# Tuning a nanobody against a winged helix-turn-helix protein

The target, a winged helix-turn-helix domain-containing protein from Bacteroidales: MNKEEIGLNAGMVWHLLSDNAKWSYRTLKEKAGLGDRELGAALGWLAREDKIEIHQEGDELYVSLGINIFIG

The starting binder, a nanobody: QVQLQESGGGLVQAGGSLRLSCAASGSTSRIAREDWDRQAPGKQRELVATITVGGYTNYADSVKGRFTISRDNAKNTVYLQMNSLKPEDTAVYYCNAFVALAFHTFETYWGQGTQVTVSS

Computed backbone of the complex, before any changes:
């Protein structure tokens, strides 16, 4: 896994998120077709760019579009 | 701008095997993931298998243990090896690719499909 792959995976994950306001980690992982290491790196990339929010609800992580999803 | 061409479909007896190929051309270095989907007449298209740019693979439960997705990066070709075929595997099989265009902008490109028919 290298920086180019992380960036491509991050872009793909961003693309998937654009149709939903909130995703469980499990559902996002299945839809993206990524392993935990790949998805974790992609989410780290997106979080650093302020494109997503990550929060814990019970035993599950949830991912949603960042604050700029209200641009409109 | 990616073009995808499937090949390798055909008629096969139940229990037999086929290998599908999906040759990609164009901006292939921008492909983040390639999928095989299938659609039987009158049914919704379903995901069969995925392979990411890093080589991570996933399969639908209905094909696990029978189908294998792989990629030859030198040929820009993704394969679907289909073993122990059943009549319910009869469908048009499509490859598709998630491709980065710019600035985290992605688009999905599809091939035209290849028919797989499994007779009992």
């Amino acid at each position: 896994m290298n920086k180019e792959e992380i960036g491509l995976n991050a872009g793909m994950v961003w693309h998937l998120l654009s149709d939903n306001a909130k995703w469980s980690y499990r559902t996002l992982k299945e839809k993206a077709g990524l392993g935990d290491r790949e998805l974790g790196a992609a989410l780290g990339w997106l979080a650093r760019e302020d494109k997503i929010e990550i929060h814990q609800e019970g035993d599950e992580l949830y991912v949603s579009l960042g604050i700029n999803i209200f641009i409109g | 701008q990616v073009q995808l061409q499937e090949s390798g479909g055909g008629l096969v007896q139940a229990g037999g095997s086929l290998r599908l190929s999906c040759a990609a051309s164009g901006s292939t270095s921008r492909i983040a993931r390639e999928d095989w989907d299938r659609q039987a007449p009158g049914k919704q298209r379903e995901l069969v298998a995925t392979i990411t740019v890093g080589g991570y693979t996933n399969y639908a439960d209905s094909v696990k243990g029978r189908f294998t997705i792989s990629r030859d990066n030198a040929k820009n070709t993704v394969y679907l090896q289909m073993n122990s075929l059943k009549p319910e595997d009869t469908a048009v099989y499509y490859c598709n690719a998630f491709v980065a265009l710019a600035f985290h902008t992605f688009e999905t490109y599809w091939g035209q499909g290849t028919q797989v028919t499994v007779s009992s």

The site is mostly helical, taking in the target's Glu5 to Leu16, Lys29 to Ala32, Glu38, Trp45, Leu46 and Glu49. Target loops add Gly33, Leu34, Gly35 and Lys51. Nanobody residues are numbered sequentially along the chain, and its three binding loops are CDR1, CDR2 and CDR3.

Every structure and outcome here is a computed prediction, untested by experiment. Each design is built on and compared with the best so far, called the reference, which is replaced only by an improvement.

## Gly54Ala

Gly54 sits in CDR2, with no contacts we can assign because the starting binder has no reliable pose. The Gly54Ala variant is predicted to engage the target less strongly than the reference. Its placement is also uncertain, so contacts cannot explain the loss.

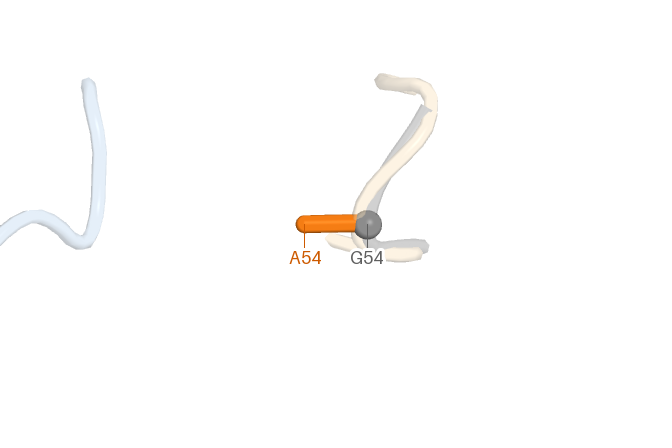
Gly54Ala, with the old binder laid onto the new pose: old side chains are gray, new ones orange and target residues blue, though none is close enough to draw here. Only one of the repeated predictions is pictured each time, with dashes for its possible hydrogen bonds; the text goes by what most predictions agree on, which may be fewer bonds.

## Tyr56Asn

Tyr56, also in CDR2, likewise has no known partners. Carrying Tyr56Asn, the binder is about unchanged in predicted binding. It does settle into a pose, with Asn56 hydrogen bonding to the target's Gly33 backbone and resting on Leu34, but the starting binder remains the reference.

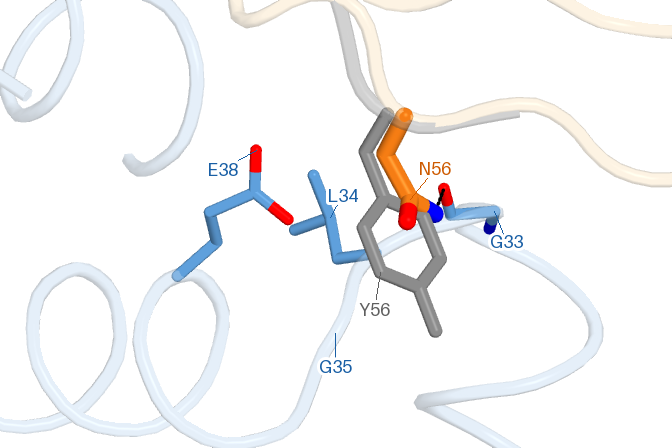
Tyr56Asn beside the target's Gly33, Leu34, Gly35 and Glu38.

## Tyr56Met and His104Tyr

This design changes Tyr56 together with His104 in CDR3, neither of which has assignable contacts. The variant is a stronger predicted binder and becomes the reference.

Met56 lies against the target's Leu34. Tyr104 nestles among the target's Gly11, Trp14, Leu46 and Lys51 and hydrogen bonds to Glu49. Tyrosine plausibly suits this spot, offering a ring to the nonpolar surfaces and a hydroxyl to the acid, but the pairing leaves the credit undivided.

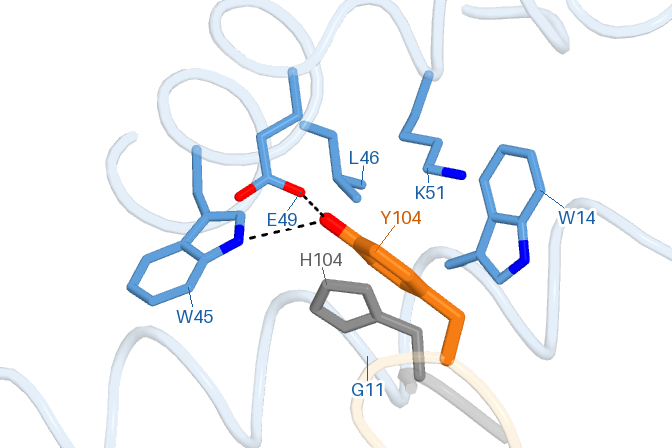
His104Tyr among the target's Gly11, Trp14, Trp45, Leu46, Glu49 and Lys51.

## Arg33Val and Thr52Tyr

Arg33 in CDR1 leans on the target's Met12 and hydrogen bonds to its backbone at Lys31 and Ala32, while Thr52 in CDR2 touches the target's Leu34. Introduced together, Arg33Val and Thr52Tyr are a major setback for predicted binding.

No dependable pose remains. Valine cannot make arginine's hydrogen bonds, and tyrosine may be too large at 52; either could be responsible.

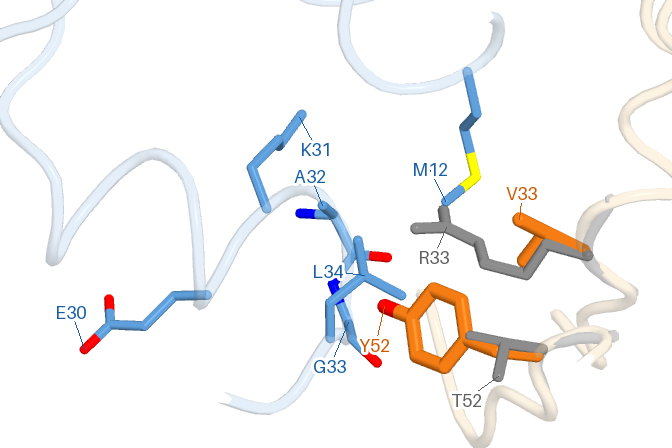
Arg33Val and Thr52Tyr, laid onto the earlier pose, near the target's Met12 and Glu30 through Leu34.

## Phe103Asp

Phe103 in CDR3 only grazes the target's Gly11. Phe103Asp looks about neutral for predicted binding and is left behind. Aspartate makes the same glancing contact, which suggests that the interface asks little of this side chain.

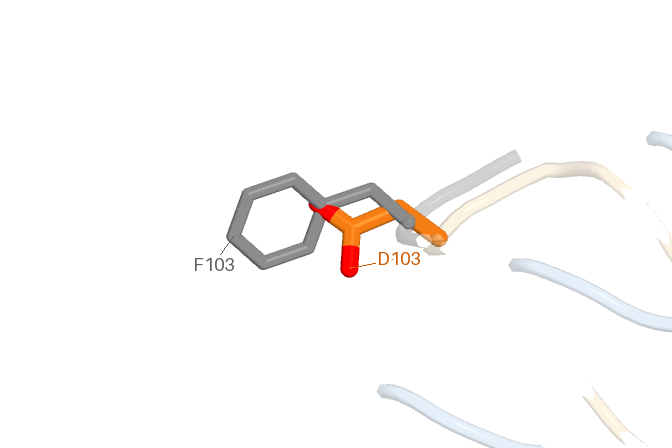
Phe103Asp, with no target residue close enough to draw.

## Val53Ile and Tyr104Arg

Val53 in CDR2 rests on the target's Glu5 and Leu8, and Tyr104 occupies the patch around Trp14 and Glu49. The variant with Val53Ile and Tyr104Arg is predicted to engage the target far less strongly than the reference.

The model can no longer place it reliably. Arginine could in principle pair with Glu49, but it lacks the aromatic ring and may be repelled by the target's Lys51. Isoleucine's extra bulk could also contribute.

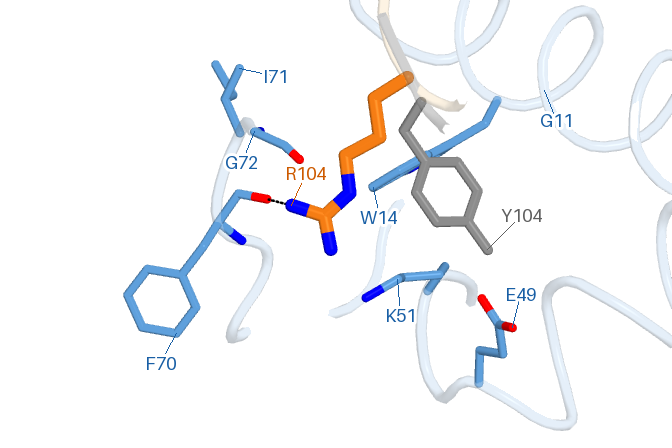
Tyr104Arg with the target's Gly11, Trp14, Glu49, Lys51, Phe70, Ile71 and Gly72.

## Phe98Met

Phe98 in CDR3 sits against the target's Met12. Carrying Phe98Met, the binder improves in predicted binding and becomes the reference. Met98 has the same partner, so the contacts alone do not explain the gain. A flexible nonpolar chain may fit this helix surface better than a rigid ring.

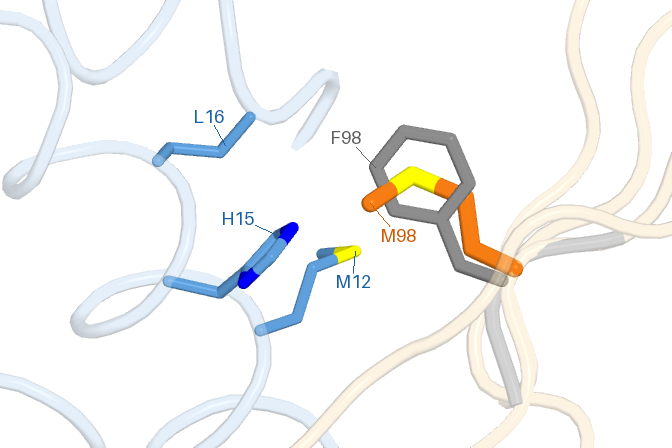
Phe98Met beside the target's Met12, His15 and Leu16.

## Phe103Lys

In the current reference, Phe103 contacts the target's Gly7 and Trp45. The Phe103Lys variant is much the same as the reference in predicted binding and is not kept.

Lys103 forms a salt bridge with the target's Glu49, while Tyr104 adds contact with Gly11 and a hydrogen bond to Trp45. These may merely offset the lost ring contacts, since salt bridges exposed to water often earn little.

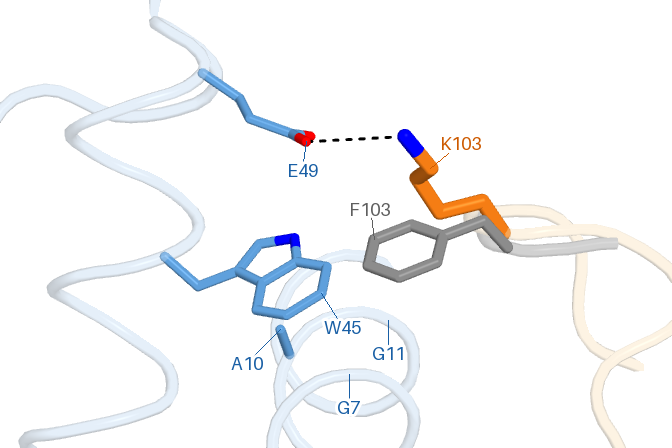
Phe103Lys with the target's Gly7, Ala10, Gly11, Trp45 and Glu49.

## Arg33Glu and Phe106Asn

Arg33 holds the target's backbone at Lys31 and Ala32 and touches Met12, while Phe106 in CDR3 covers the target's Gly11, Met12 and His15. Introduced into this binder, Arg33Glu and Phe106Asn are a large setback for predicted binding.

The pose becomes uncertain. Glutamate cannot donate hydrogen bonds to backbone carbonyls, and asparagine is a small, polar stand-in for a ring, so both are plausible causes.

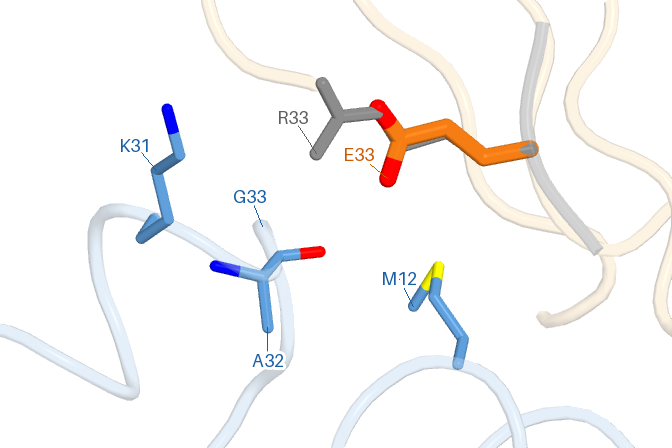
Arg33Glu, laid onto the earlier pose, near the target's Met12, Lys31, Ala32 and Gly33.

## Asn58Met and Tyr104Trp

Asn58 in CDR2 touches the target's Gly33 and hydrogen bonds to its backbone. Tyr104 contacts the target's Trp14, Leu46 and Lys51 and bonds to Glu49. Together, Asn58Met and Tyr104Trp seem to hurt predicted binding badly.

Met58 reaches the target's Glu30 and Gly33, and Trp104 fills the tyrosine's patch, also touching Gly11. Both hydrogen bonds are gone, however, and extra bulk may not make up for them.

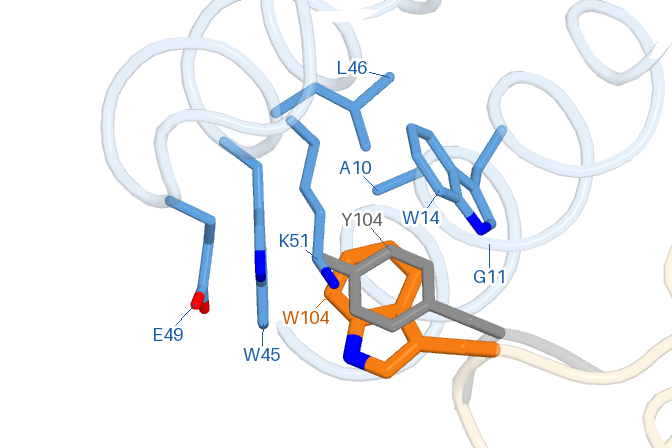
Tyr104Trp among the target's Ala10, Gly11, Trp14, Trp45, Leu46, Glu49 and Lys51.

## Met56Tyr

Met56 touches the target's Leu34 and Glu38, and this substitution restores the starting residue. The Met56Tyr variant is predicted to engage the target more strongly than the reference and takes its place.

Tyr56 lies across the target's Gly33, Leu34 and Gly35. Glycines leave the backbone exposed, which probably suits a flat ring. The result also suggests that His104Tyr drove the earlier paired gain.

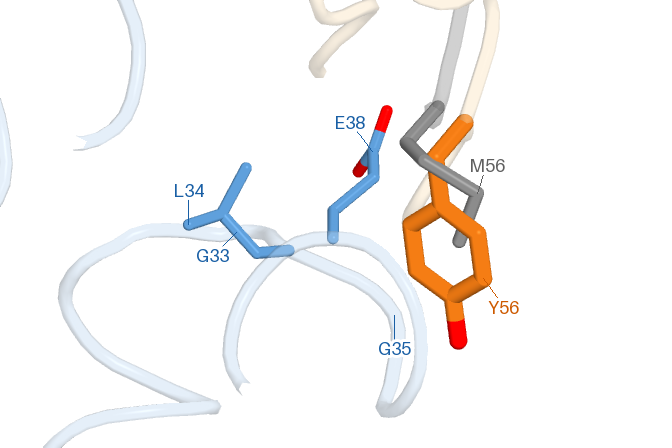
Met56Tyr over the target's Gly33, Leu34, Gly35 and Glu38.

## Phe106Leu

Phe106 covers the target's Gly11, Met12 and His15. Carrying Phe106Leu, the binder is impaired in predicted binding. Leu106 keeps all three partners, but the binder's Ala32 loses touch with the target's Met12. Leucine may fill the space over the helix less well than a ring, letting nearby packing loosen.

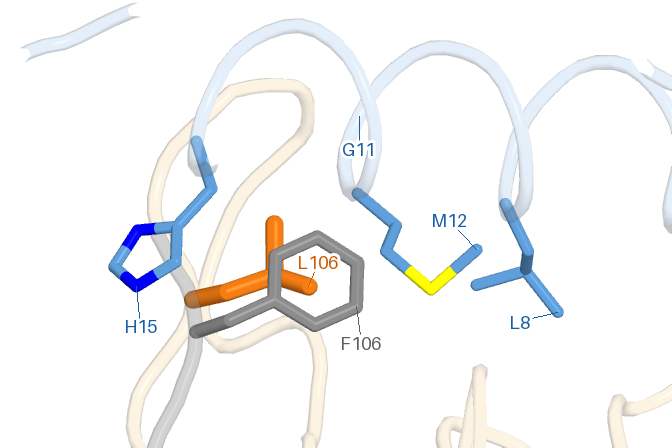
Phe106Leu against the target's Leu8, Gly11, Met12 and His15.

## Gly54Arg

Gly54 now brushes the target's Glu5 and Glu38. The Gly54Arg variant is a far weaker predicted binder than the reference.

Despite the nearby acids, it finds no reliable pose. Since alanine also fared worse, this position may have no room for a side chain, or may need a backbone shape that favors glycine.

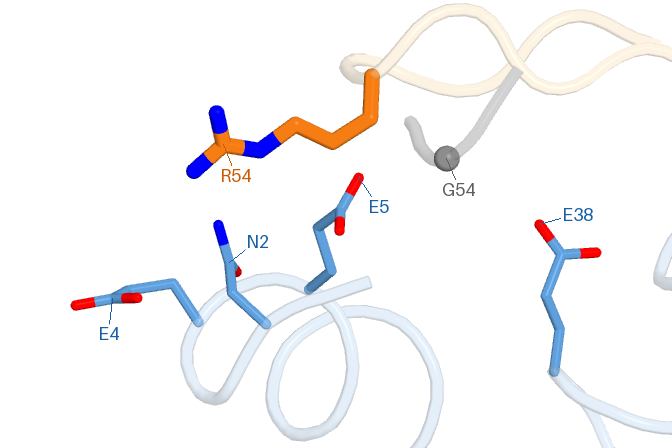
Gly54Arg near the target's Asn2, Glu4, Glu5 and Glu38.

## Tyr104Ile and Phe106Trp

Tyr104 contacts the target's Gly11, Trp14, Leu46 and Lys51 and bonds to Glu49, while Phe106 covers Gly11, Met12 and His15. Introduced together, Tyr104Ile and Phe106Trp are a severe setback for predicted binding.

Trp106 keeps those partners and adds a hydrogen bond to the Gly11 backbone, but Ile104 retains only Trp14. The binder's Phe103 leaves Gly7 and Trp45 for Gly11, Trp14 and Lys51, and its Ala32 loses the target's Leu8. CDR3 appears to rearrange around the vacated space, though either substitution could drive the loss.

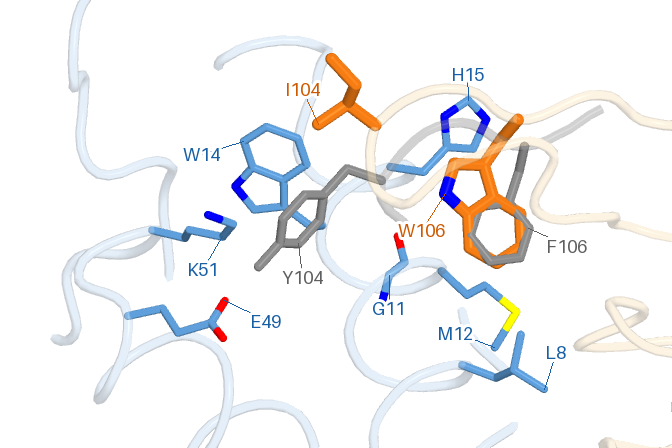
Tyr104Ile and Phe106Trp with the target's Leu8, Gly11, Met12, Trp14, His15, Glu49 and Lys51.

## Asn58Thr and Phe103Ile

Asn58 hydrogen bonds to the target's Gly33 backbone, and Phe103 touches its Gly7 and Trp45. Asn58Thr with Phe103Ile seems to help predicted binding, and both are carried forward.

Thr58 rests on Gly33 without the hydrogen bond, Ile103 keeps Trp45, and Tyr104 gains a hydrogen bond to Trp45. The compact side chains may allow a closer fit, although that same bond appeared with Lys103 without a net gain. Neither substitution can be credited alone.

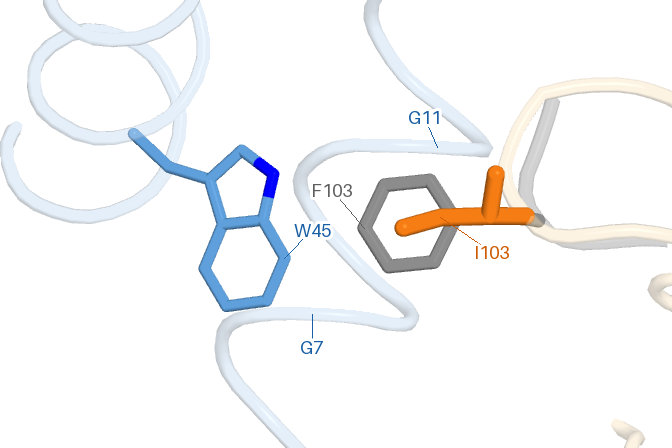
Phe103Ile beside the target's Gly7, Gly11 and Trp45.

## Thr52Ser

Thr52 presses against the target's Leu34. The Thr52Ser variant is predicted to engage the target more strongly and becomes the reference.

Ser52 only skims the target's Gly33 and Leu34, and the binder's Val53 loses Leu8. Lighter contact does not explain a gain, though removing a methyl group might relieve crowding.

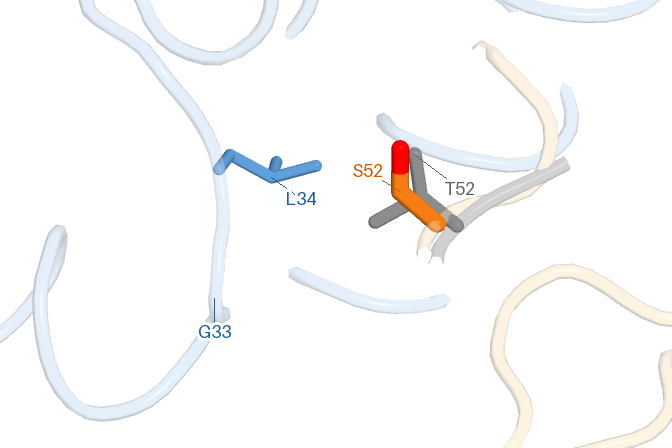
Thr52Ser next to the target's Gly33 and Leu34.

## Val53Pro and Tyr104Phe

Val53 touches the target's Glu5, and Tyr104 sits in its patch, hydrogen bonded to Trp45 and Glu49. Carrying Val53Pro and Tyr104Phe, the binder is greatly impaired in predicted binding.

Phe104 keeps the ring contacts but loses both hydrogen bonds. Pro53 touches the target's Leu8 instead of Glu5, and the binder's Ala32 and Arg33 both lose Met12. The missing hydroxyl may matter, but proline could also distort CDR2.

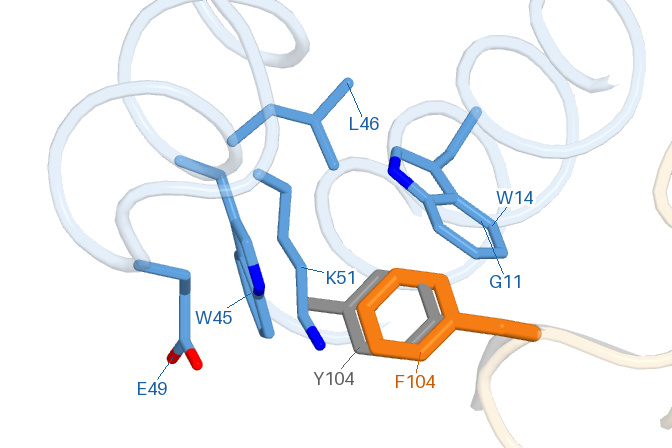
Tyr104Phe among the target's Gly11, Trp14, Trp45, Leu46, Glu49 and Lys51.

## The best design

The best design carries Thr52Ser, Asn58Thr, Phe98Met, Phe103Ile and His104Tyr. It has a confidently modelled interface and far better predicted binding than the start.

Its sequence: QVQLQESGGGLVQAGGSLRLSCAASGSTSRIAREDWDRQAPGKQRELVATISVGGYTTYADSVKGRFTISRDNAKNTVYLQMNSLKPEDTAVYYCNAMVALAIYTFETYWGQGTQVTVSS

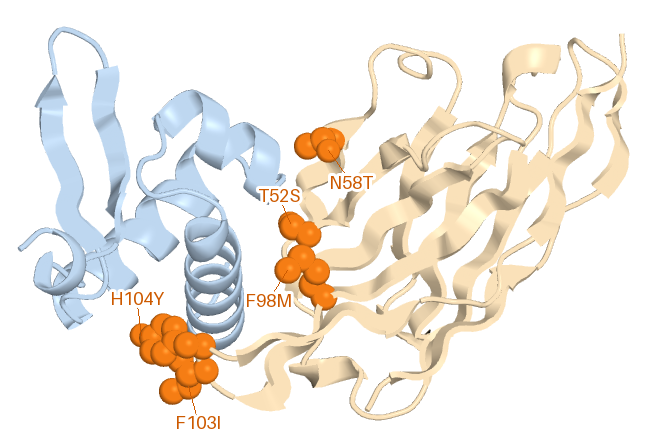
The final complex, with the target pale blue, the binder pale orange and the side chains that differ from the start as orange spheres.

## What this target wants from a binder

The predictions favor tyrosine at binder position 104, its ring among the target's Gly11, Trp14, Leu46 and Lys51 and its hydrogen bonds reaching Trp45 and Glu49. Every design replacing it fared far worse, though each carried a second substitution.

The target's Met12 gathers much of the remaining interface. The predictions favor phenylalanine over leucine at binder position 106 and methionine at 98, which also reaches the target's Leu16 in the final model. The binder's Ala32 lies on Leu8 and Met12, and its Arg33 both touches Met12 and bonds to the target backbone. Arg33 looks worth keeping, though it too was only changed in pairs.

In CDR2, the favored pattern is a flat tyrosine at 56 over the target's glycine-flanked Leu34, with compact residues around it: serine at 52, valine at 53, glycine at 54 and threonine at 58. Binder position 103 is forgiving, tolerating either charge and ending as isoleucine.

The predictions argue against a side chain at 54, against giving up the hydrogen bonds at 33 and 104, and against adding a charge simply because an opposite one lies nearby.